# Fitting a helical minibinder to a Burkholderiaceae regulator

A surface that mixes hydrocarbon with charge sets a binder two tasks: it must cover the nonpolar side chains, and it must offer partners to any polar groups it takes out of water. The largely helical site considered here has alanine, valine and leucine lying among arginines and glutamates. It belongs to a probable transcription regulator protein from Burkholderiaceae, and the sequence may represent just one domain.

Target sequence: MGARRLRNTRGWKSSKRCTARGPRAGYAGSTMKPSTERSYAQRIARVVEAIVADPGAPHTVESLAAVAHLSPYHFHRIYRALTGESIAATVQRVRLARAAHRLTGASEPVSAVALEVGYDSPQAFARAFRGFAGVSPSAFHARQQSLSSARSGTSVPHVELIELPPIEVVCLRHDGPVATIGQTFRTLMRMLHTGQALPGTPERIGICCGDPEVRDTFRYYAAAAVPPARGLPSGSLEPARIEGGLYARHRLVGPYALIAPTFEALFGGWLPHSSYEPDDRPALERYRSPPSPPQQRDCVTDLLIPIRKD

Starting minibinder, 72 residues: SEEIEREWAELIRATPRLLADEDVTAEDVRRIIREFQEWDRRFGDRNWVLAAAAETQIRILRFLLRALEAQE

Predicted starting complex, target first:
Amino acid sequence: MGARRLRNTRGWKSSKRCTARGPRAGYAGSTMKPSTERSYAQRIARVVEAIVADPGAPHTVESLAAVAHLSPYHFHRIYRALTGESIAATVQRVRLARAAHRLTGASEPVSAVALEVGYDSPQAFARAFRGFAGVSPSAFHARQQSLSSARSGTSVPHVELIELPPIEVVCLRHDGPVATIGQTFRTLMRMLHTGQALPGTPERIGICCGDPEVRDTFRYYAAAAVPPARGLPSGSLEPARIEGGLYARHRLVGPYALIAPTFEALFGGWLPHSSYEPDDRPALERYRSPPSPPQQRDCVTDLLIPIRKD
Amino acid sequence: SEEIEREWAELIRATPRLLADEDVTAEDVRRIIREFQEWDRRFGDRNWVLAAAAETQIRILRFLLRALEAQE
């Protein structure tokens, strides 16, 4: 199994989001005693536990302040000081995480999930969920249903063997959840156009380095197939070369949410029954449809796993 | 999933006991943070509600850690 272990959610916990933020001019310079700070930490932890226990409850500043045994005025200031975000932001993040979990099951309509997690309208839910997961709730649900089928079935994607020539690229490391990779590609294209005239829309390639099952080795790069040119914007853009070689290629037609489960089927279904071995080169996502994702069902993505004979 | 929730429950149950101890040190708090981080690495992809809670718990503990370190 190629260890496509729900990489979509791992991105929410990337080092960028776990990096401590510098102090803000709010609560700086506290003179509180450590015993007071331990008491506040315990009280705010209880609030988080209350939200987790029932994310869809009608949580208010007043009700959660009561859980903490604090006045509403002191509660929201203390909450922000300790957590770095508003109580509303925490409630929203937990509600959306619960919704994502519910959408992984063979469950009811998206509108029912929205109500269960505390949203008054499906439209407000869909907007918030897209910000959280990078795709619509319906697309997320479809991807998770496909993943469940791949794990239980022996369905094997169609594979064509190809010999890929070396490809010169310029790439930008993606930091964050898999669902936001499209934003990284948009940033890459903007930086390339600022730096030089391009003779059209370059091919977009996702470069998957490392192994998600091996701790701290997995990295993703958004790449454009262009020769490195003099005058590349300095900083984040890196020239690189995809070495090429033998690949097993599967053409995926459908939402980008299907990419991860299709890789799992290739690594877990096709590869073990093939006469090939995995190779150390990165896996590739070659985006064949237009760069901005319109309707997801028309997306075409070539998925390439590196292989060798032995 | 029983393993995921069981290990979370153990971590959440132990934390208030440790924080109520007036002898808690900065290293004790660092150890609890590492336990939340390790739980998240092992299980965060499989339970996103608890992963969101772990992130918030770590932020709370980091605030306390800074206060303890300032006394050093």

All structures here are computed, and each change in binding reflects how a prediction model judges the variant's interface, with nothing measured.

In the starting model, the binder's third helix supplies most of the interface, with help from Ile12 and Leu19 on its first helix. Each round makes one swap in the running best, which is initially the starting design.

## Round 1: p.Arg59Phe

Phenylalanine replaces binder Arg59 in helix 3. The arginine rests against target Thr83, hydrogen-bonds to its backbone and forms a salt bridge with target Glu85, although it also lies near the target's positive Arg93.

Predicted affinity falls sharply, and the swap is dropped. The variant cannot be placed reliably on the target. A phenyl ring can supply neither the salt bridge nor the hydrogen bond, and their loss probably outweighs any relief from charge repulsion.

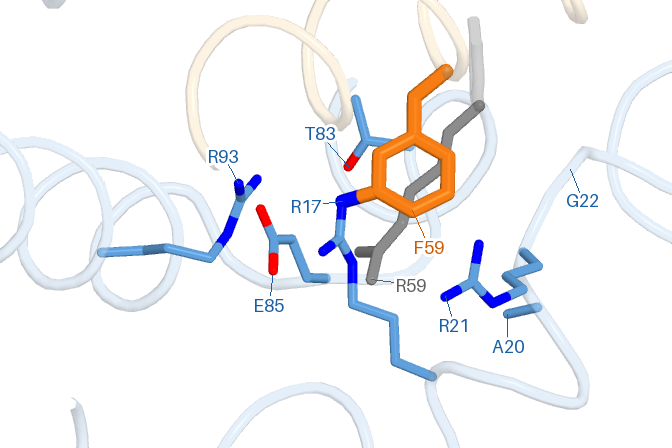
The p.Arg59Phe swap, with the old side chain in gray, the new one in orange and target residues, including Thr83, Glu85 and Arg93, in blue. Each close-up shows one of several predicted models, with close polar atoms joined by dashes; the discussion ignores those that don't recur across predictions.

## Round 2: p.Asp45Thr

Binder Asp45, in helix 2, only grazes target Arg5 and is exchanged for neutral threonine.

The variant ranks about level with the running best and is not kept. The binder shifts, bringing Thr45 against target Ala260 and its Ile60 against target Ala45. Meanwhile binder Trp48 loses target Ala97, and binder Phe63 loses target Met32. The gains and losses may simply cancel.

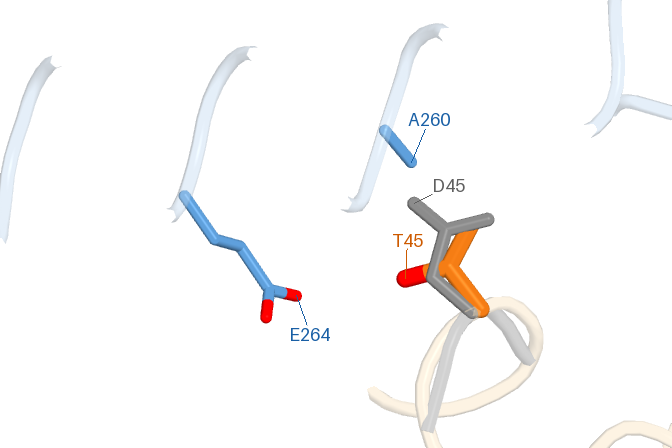
The p.Asp45Thr swap near target Ala260 and Glu264, with the old binder laid onto the new pose.

## Round 3: p.Glu22Thr

Threonine takes the place of Glu22, a binder loop residue in marginal contact with target Arg38.

The result is a poorer predicted binder, so glutamate stays. No dependable binding arrangement emerges. So faint a contact explains little, though attraction between glutamate and arginine could matter even without close packing.

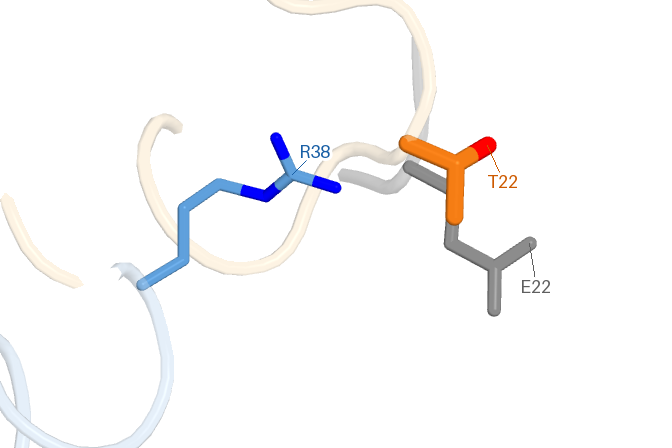
The p.Glu22Thr swap beside target Arg38.

## Round 4: p.Ala52Pro

Binder Ala52 sits in helix 3, just brushing target Arg93 and Val94. Here it becomes proline.

Predicted affinity decreases, and the swap is discarded. The variant's position on the target is uncertain. Proline lacks the backbone amide hydrogen used in helical bonding, so it may distort the helix where it passes close to the target.

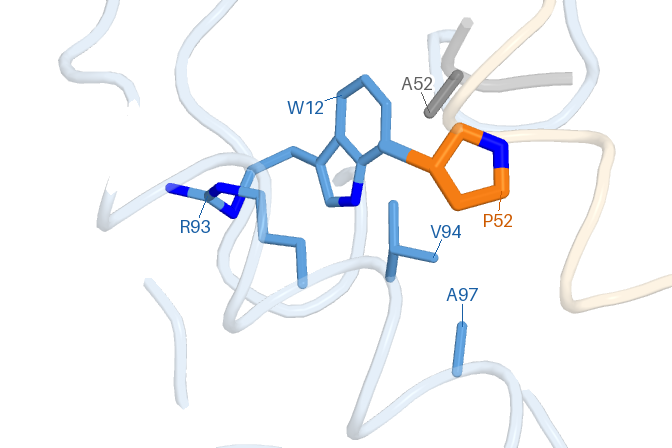
The p.Ala52Pro swap with target Arg93, Val94 and Ala97.

## Round 5: p.Ala52Arg

The same binder alanine, with its light touch on target Arg93 and Val94, now becomes arginine.

This variant ranks far lower than the running best, and Ala52 remains. The model finds no convincing placement for it. A long, positive side chain would plausibly crowd the interface and repel target Arg93. Together, the two swaps suggest that this position suits a small residue that favors a helix.

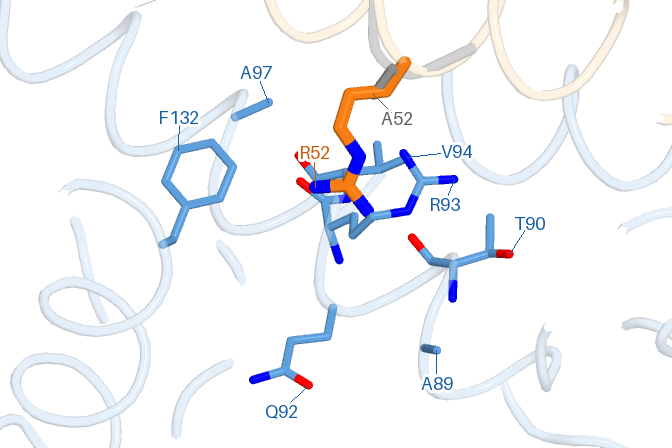
The p.Ala52Arg variant laid onto the earlier design's pose, near target Thr90, Arg93, Val94 and Ala97.

## Round 6: p.Leu19Phe

In helix 1, binder Leu19 lies against target Gln42 and makes a backbone hydrogen bond to target Arg38. The swap puts phenylalanine in its place.

The variant is expected to be a weaker binder and is set aside. Its contacts cannot be assigned with confidence. Both residues are hydrophobic and have the same backbone, so shape is the likely issue: a rigid ring may not fit where branched leucine does.

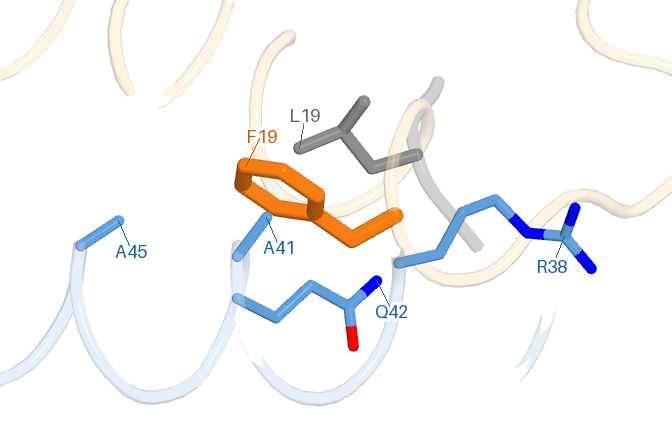
The p.Leu19Phe variant laid onto the earlier design's pose, with target Arg38, Ala41, Gln42 and Ala45.

## Round 7: p.Leu68Val

Binder Leu68, late in helix 3, has no persistent contact with the target and is shortened to valine.

Predicted affinity is essentially unchanged, and leucine is retained. Valine finds no lasting partner either. The pose moves and binder Arg59 is no longer close to target Arg93, but separating these like charges brings no evident net benefit.

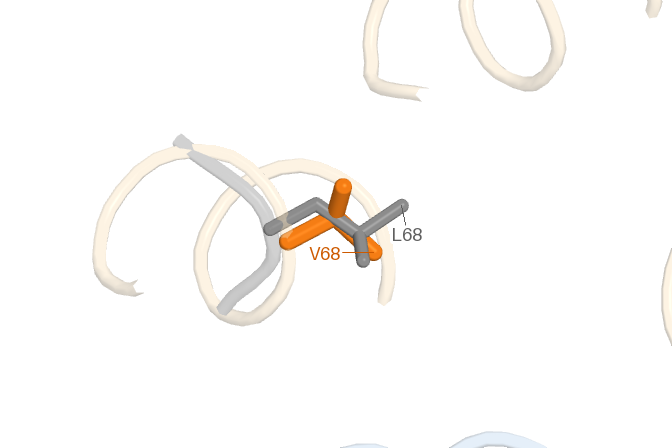
The p.Leu68Val swap, with the old binder laid onto the new pose and no target residue near enough to draw.

## Round 8: p.Trp48Gln

Binder Trp48, in helix 3, covers target Ala97, Ala100 and Phe140. Glutamine replaces it.

Predicted affinity falls, so tryptophan stays. The modelled complex is too uncertain to show new contacts. Those target residues form a nonpolar patch, which a broad indole ring probably shields from water better than a smaller, polar amide can.

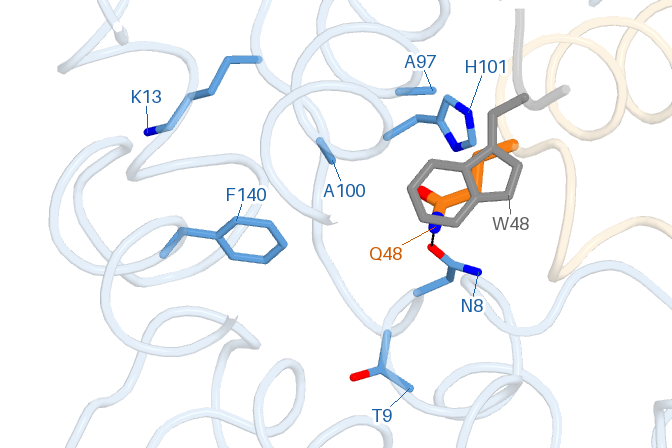
The p.Trp48Gln swap with target Ala97, Ala100, His101 and Phe140.

## Round 9: p.Asp40Asn

Binder Asp40, in helix 2, has no regular partner on the target. Changing it to asparagine turns a carboxylate into an amide of similar size.

The variant is a better predicted binder and becomes the running best. Asn40 hydrogen-bonds to the backbone of target Asp175, and binder Trp8 gains a hydrogen bond to target Glu49. Removing a negative charge may ease the approach to the acidic Asp175, while the amide adds the ability to donate a hydrogen bond.

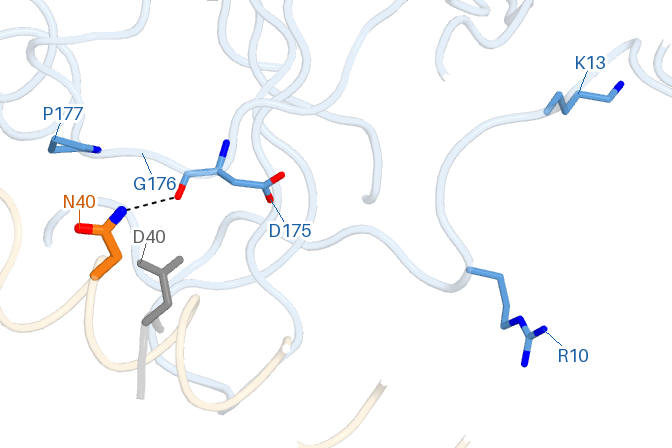
The p.Asp40Asn swap beside target Asp175, Gly176 and Pro177.

## Round 10: p.Pro16Phe

With Asn40 in place, phenylalanine replaces binder Pro16, a helix 1 residue that scarcely reaches target Gln42.

Predicted affinity rises greatly, and this swap is also carried forward. Phe16 lies across target Gln42, Ala45 and Arg46. Binder Leu19 now meets target Ala41, while binder Gln57 gains packing against target Val48 and a hydrogen bond to target Glu49. The ring probably fills unused space over the alanine and the hydrocarbon stems of its polar neighbors. Removing proline may also steady helix 1, an effect that this swap cannot separate from the added packing.

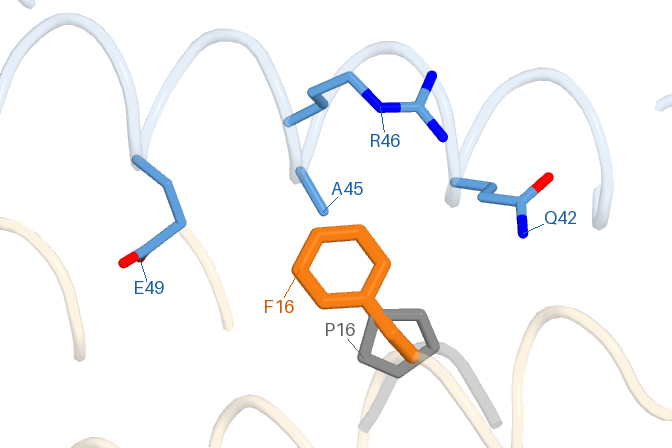
The p.Pro16Phe swap with target Gln42, Ala45, Arg46 and Glu49.

## Round 11: p.Gln57Tyr

Binder Gln57, in helix 3, now touches target Ala45 and Val48 and hydrogen-bonds to the target's Glu49 and Ala45 backbone. It is swapped for tyrosine.

The two designs rank about equally, so glutamine remains. Tyr57 preserves these interactions and adds packing against Glu49. However, the pose shifts: binder Trp8 loses its hydrogen bond to Glu49, binder Phe16 leaves target Gln42, and binder Arg41 leaves target Phe218. The local gain appears to be offset elsewhere.

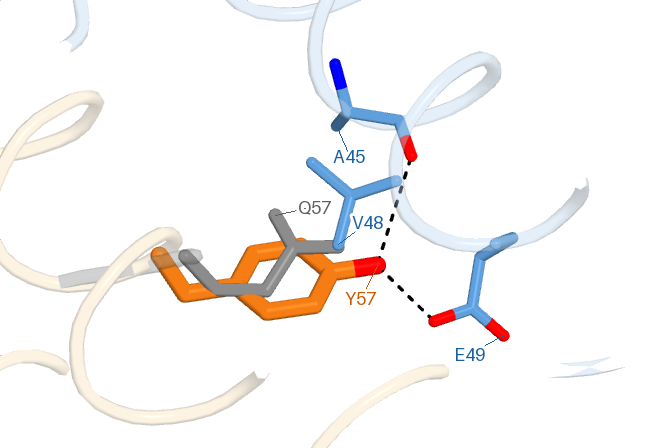
The p.Gln57Tyr swap with target Ala45, Val48 and Glu49.

## Round 12: p.Phe63Arg

In the running best, binder Phe63 of helix 3 rests on target Glu37 and Leu82. Arginine replaces it.

The variant is a much poorer predicted binder and is dropped. No trustworthy pose results. Although arginine could in principle pair with Glu37, the position seems to need a ring that covers Leu82 and the glutamate's hydrocarbon stem.

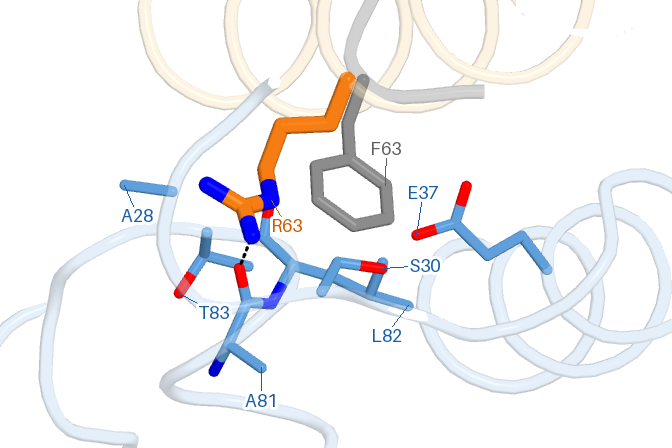
The p.Phe63Arg swap with target Glu37, Ala81, Leu82 and Thr83.

## Round 13: p.Glu72Trp

The binder ends in Glu72, a loop residue that skims target Arg21, Arg24 and Tyr27. It becomes tryptophan.

Predicted affinity hardly moves, and the swap is not adopted. Trp72 settles on no part of the target, and binder Ala51 loses contact with target Pro177. A chain end may be too mobile to hold a large ring against the surface.

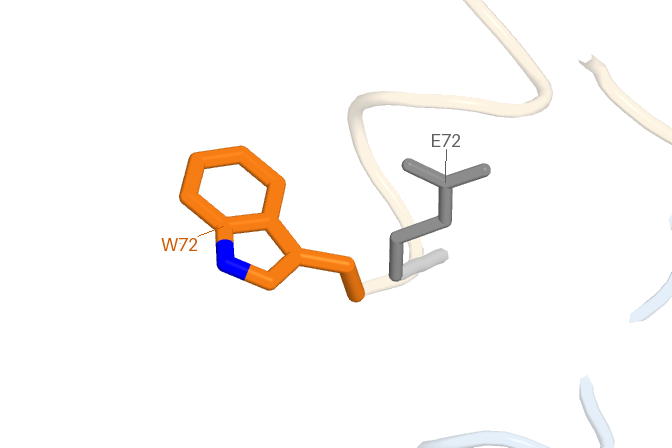
The p.Glu72Trp swap, with the old binder laid onto the new pose and no target residue within drawing distance.

## Round 14: p.Arg34Asn

Asparagine replaces binder Arg34, which sits in helix 2 without any sustained target contact.

The variant is expected to bind about as well as the running best, which is retained. Asn34 also stays clear of the target, suggesting that the charge at this position contributes little to the interface.

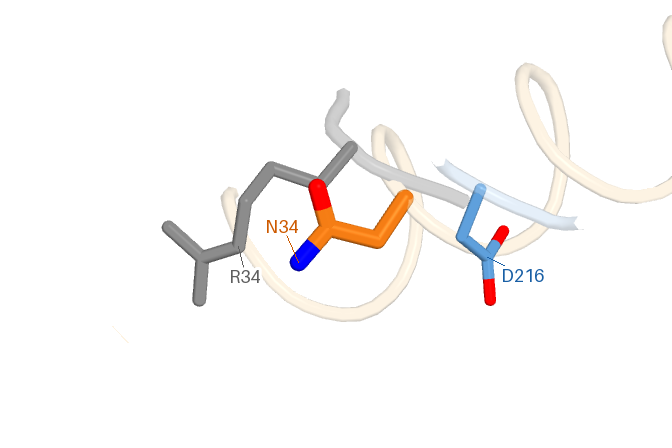
The p.Arg34Asn swap with target Asp216.

## Round 15: p.Phe63Tyr

Swapping binder Phe63 for tyrosine adds a hydroxyl to the helix 3 ring that lies on target Glu37 and Leu82.

Predicted affinity stays about the same, and phenylalanine is kept. Tyr63 touches the same target residues. Set beside the arginine result, this suggests that the aromatic ring matters and that an added hydroxyl is tolerated.

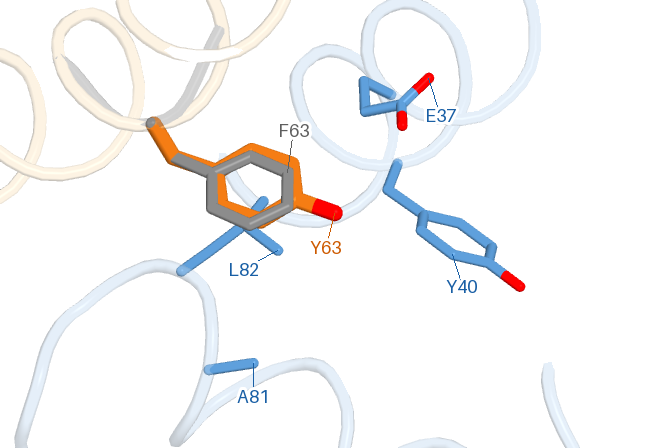
The p.Phe63Tyr swap with target Glu37, Tyr40, Ala81 and Leu82, with the old binder laid onto the new pose.

## The final design: p.Pro16Phe and p.Asp40Asn

The overall best is the design from round 10, carrying p.Asp40Asn and p.Pro16Phe. It ranks far higher than the start, and its interface is predicted with confidence.

Final sequence: SEEIEREWAELIRATFRLLADEDVTAEDVRRIIREFQEWNRRFGDRNWVLAAAAETQIRILRFLLRALEAQE

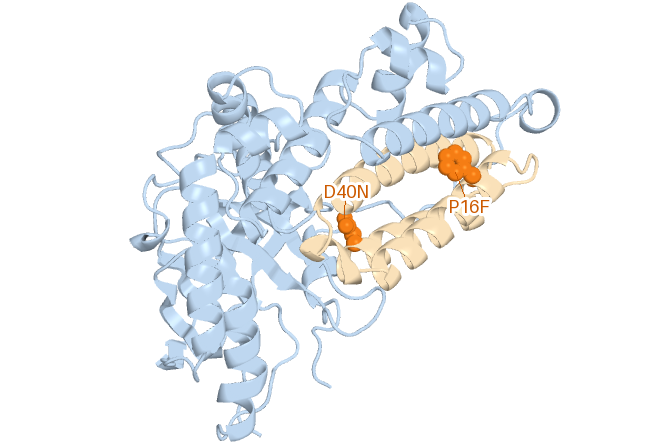
The whole final complex, with the target in pale blue, the binder in pale orange and the side chains from p.Pro16Phe and p.Asp40Asn as orange spheres.

## What this target wants from a binder

The predictions favor an interface carried by binder helix 3, with tryptophan at 48 over the target's Ala97, Ala100 and Phe140, and phenylalanine or tyrosine at 63 over its Glu37 and Leu82. Between these rings they favor a small alanine at 52, a hydrogen-bonding glutamine or tyrosine at 57, and arginine at 59 paired with target Glu85. Binder Ile60 adds nonpolar packing, and binder Glu55 and Thr56 engage target Arg93, although no swap tests these positions.

On the supporting helices, the predictions prefer phenylalanine at binder position 16 over target Gln42, Ala45 and Arg46, leucine at 19, and neutral asparagine at 40 beside target Asp175. They also favor keeping glutamate at binder loop position 22.

The changes they disfavor in the binder are proline or arginine at 52, glutamine at 48, arginine at 63, threonine at 22, and phenylalanine at 19 or 59. The swaps tried at 34, 45, 68 and 72 make little difference. An added ring appears to raise predicted affinity where it covers unused target surface, and to offer no gain where it displaces a residue that already fits.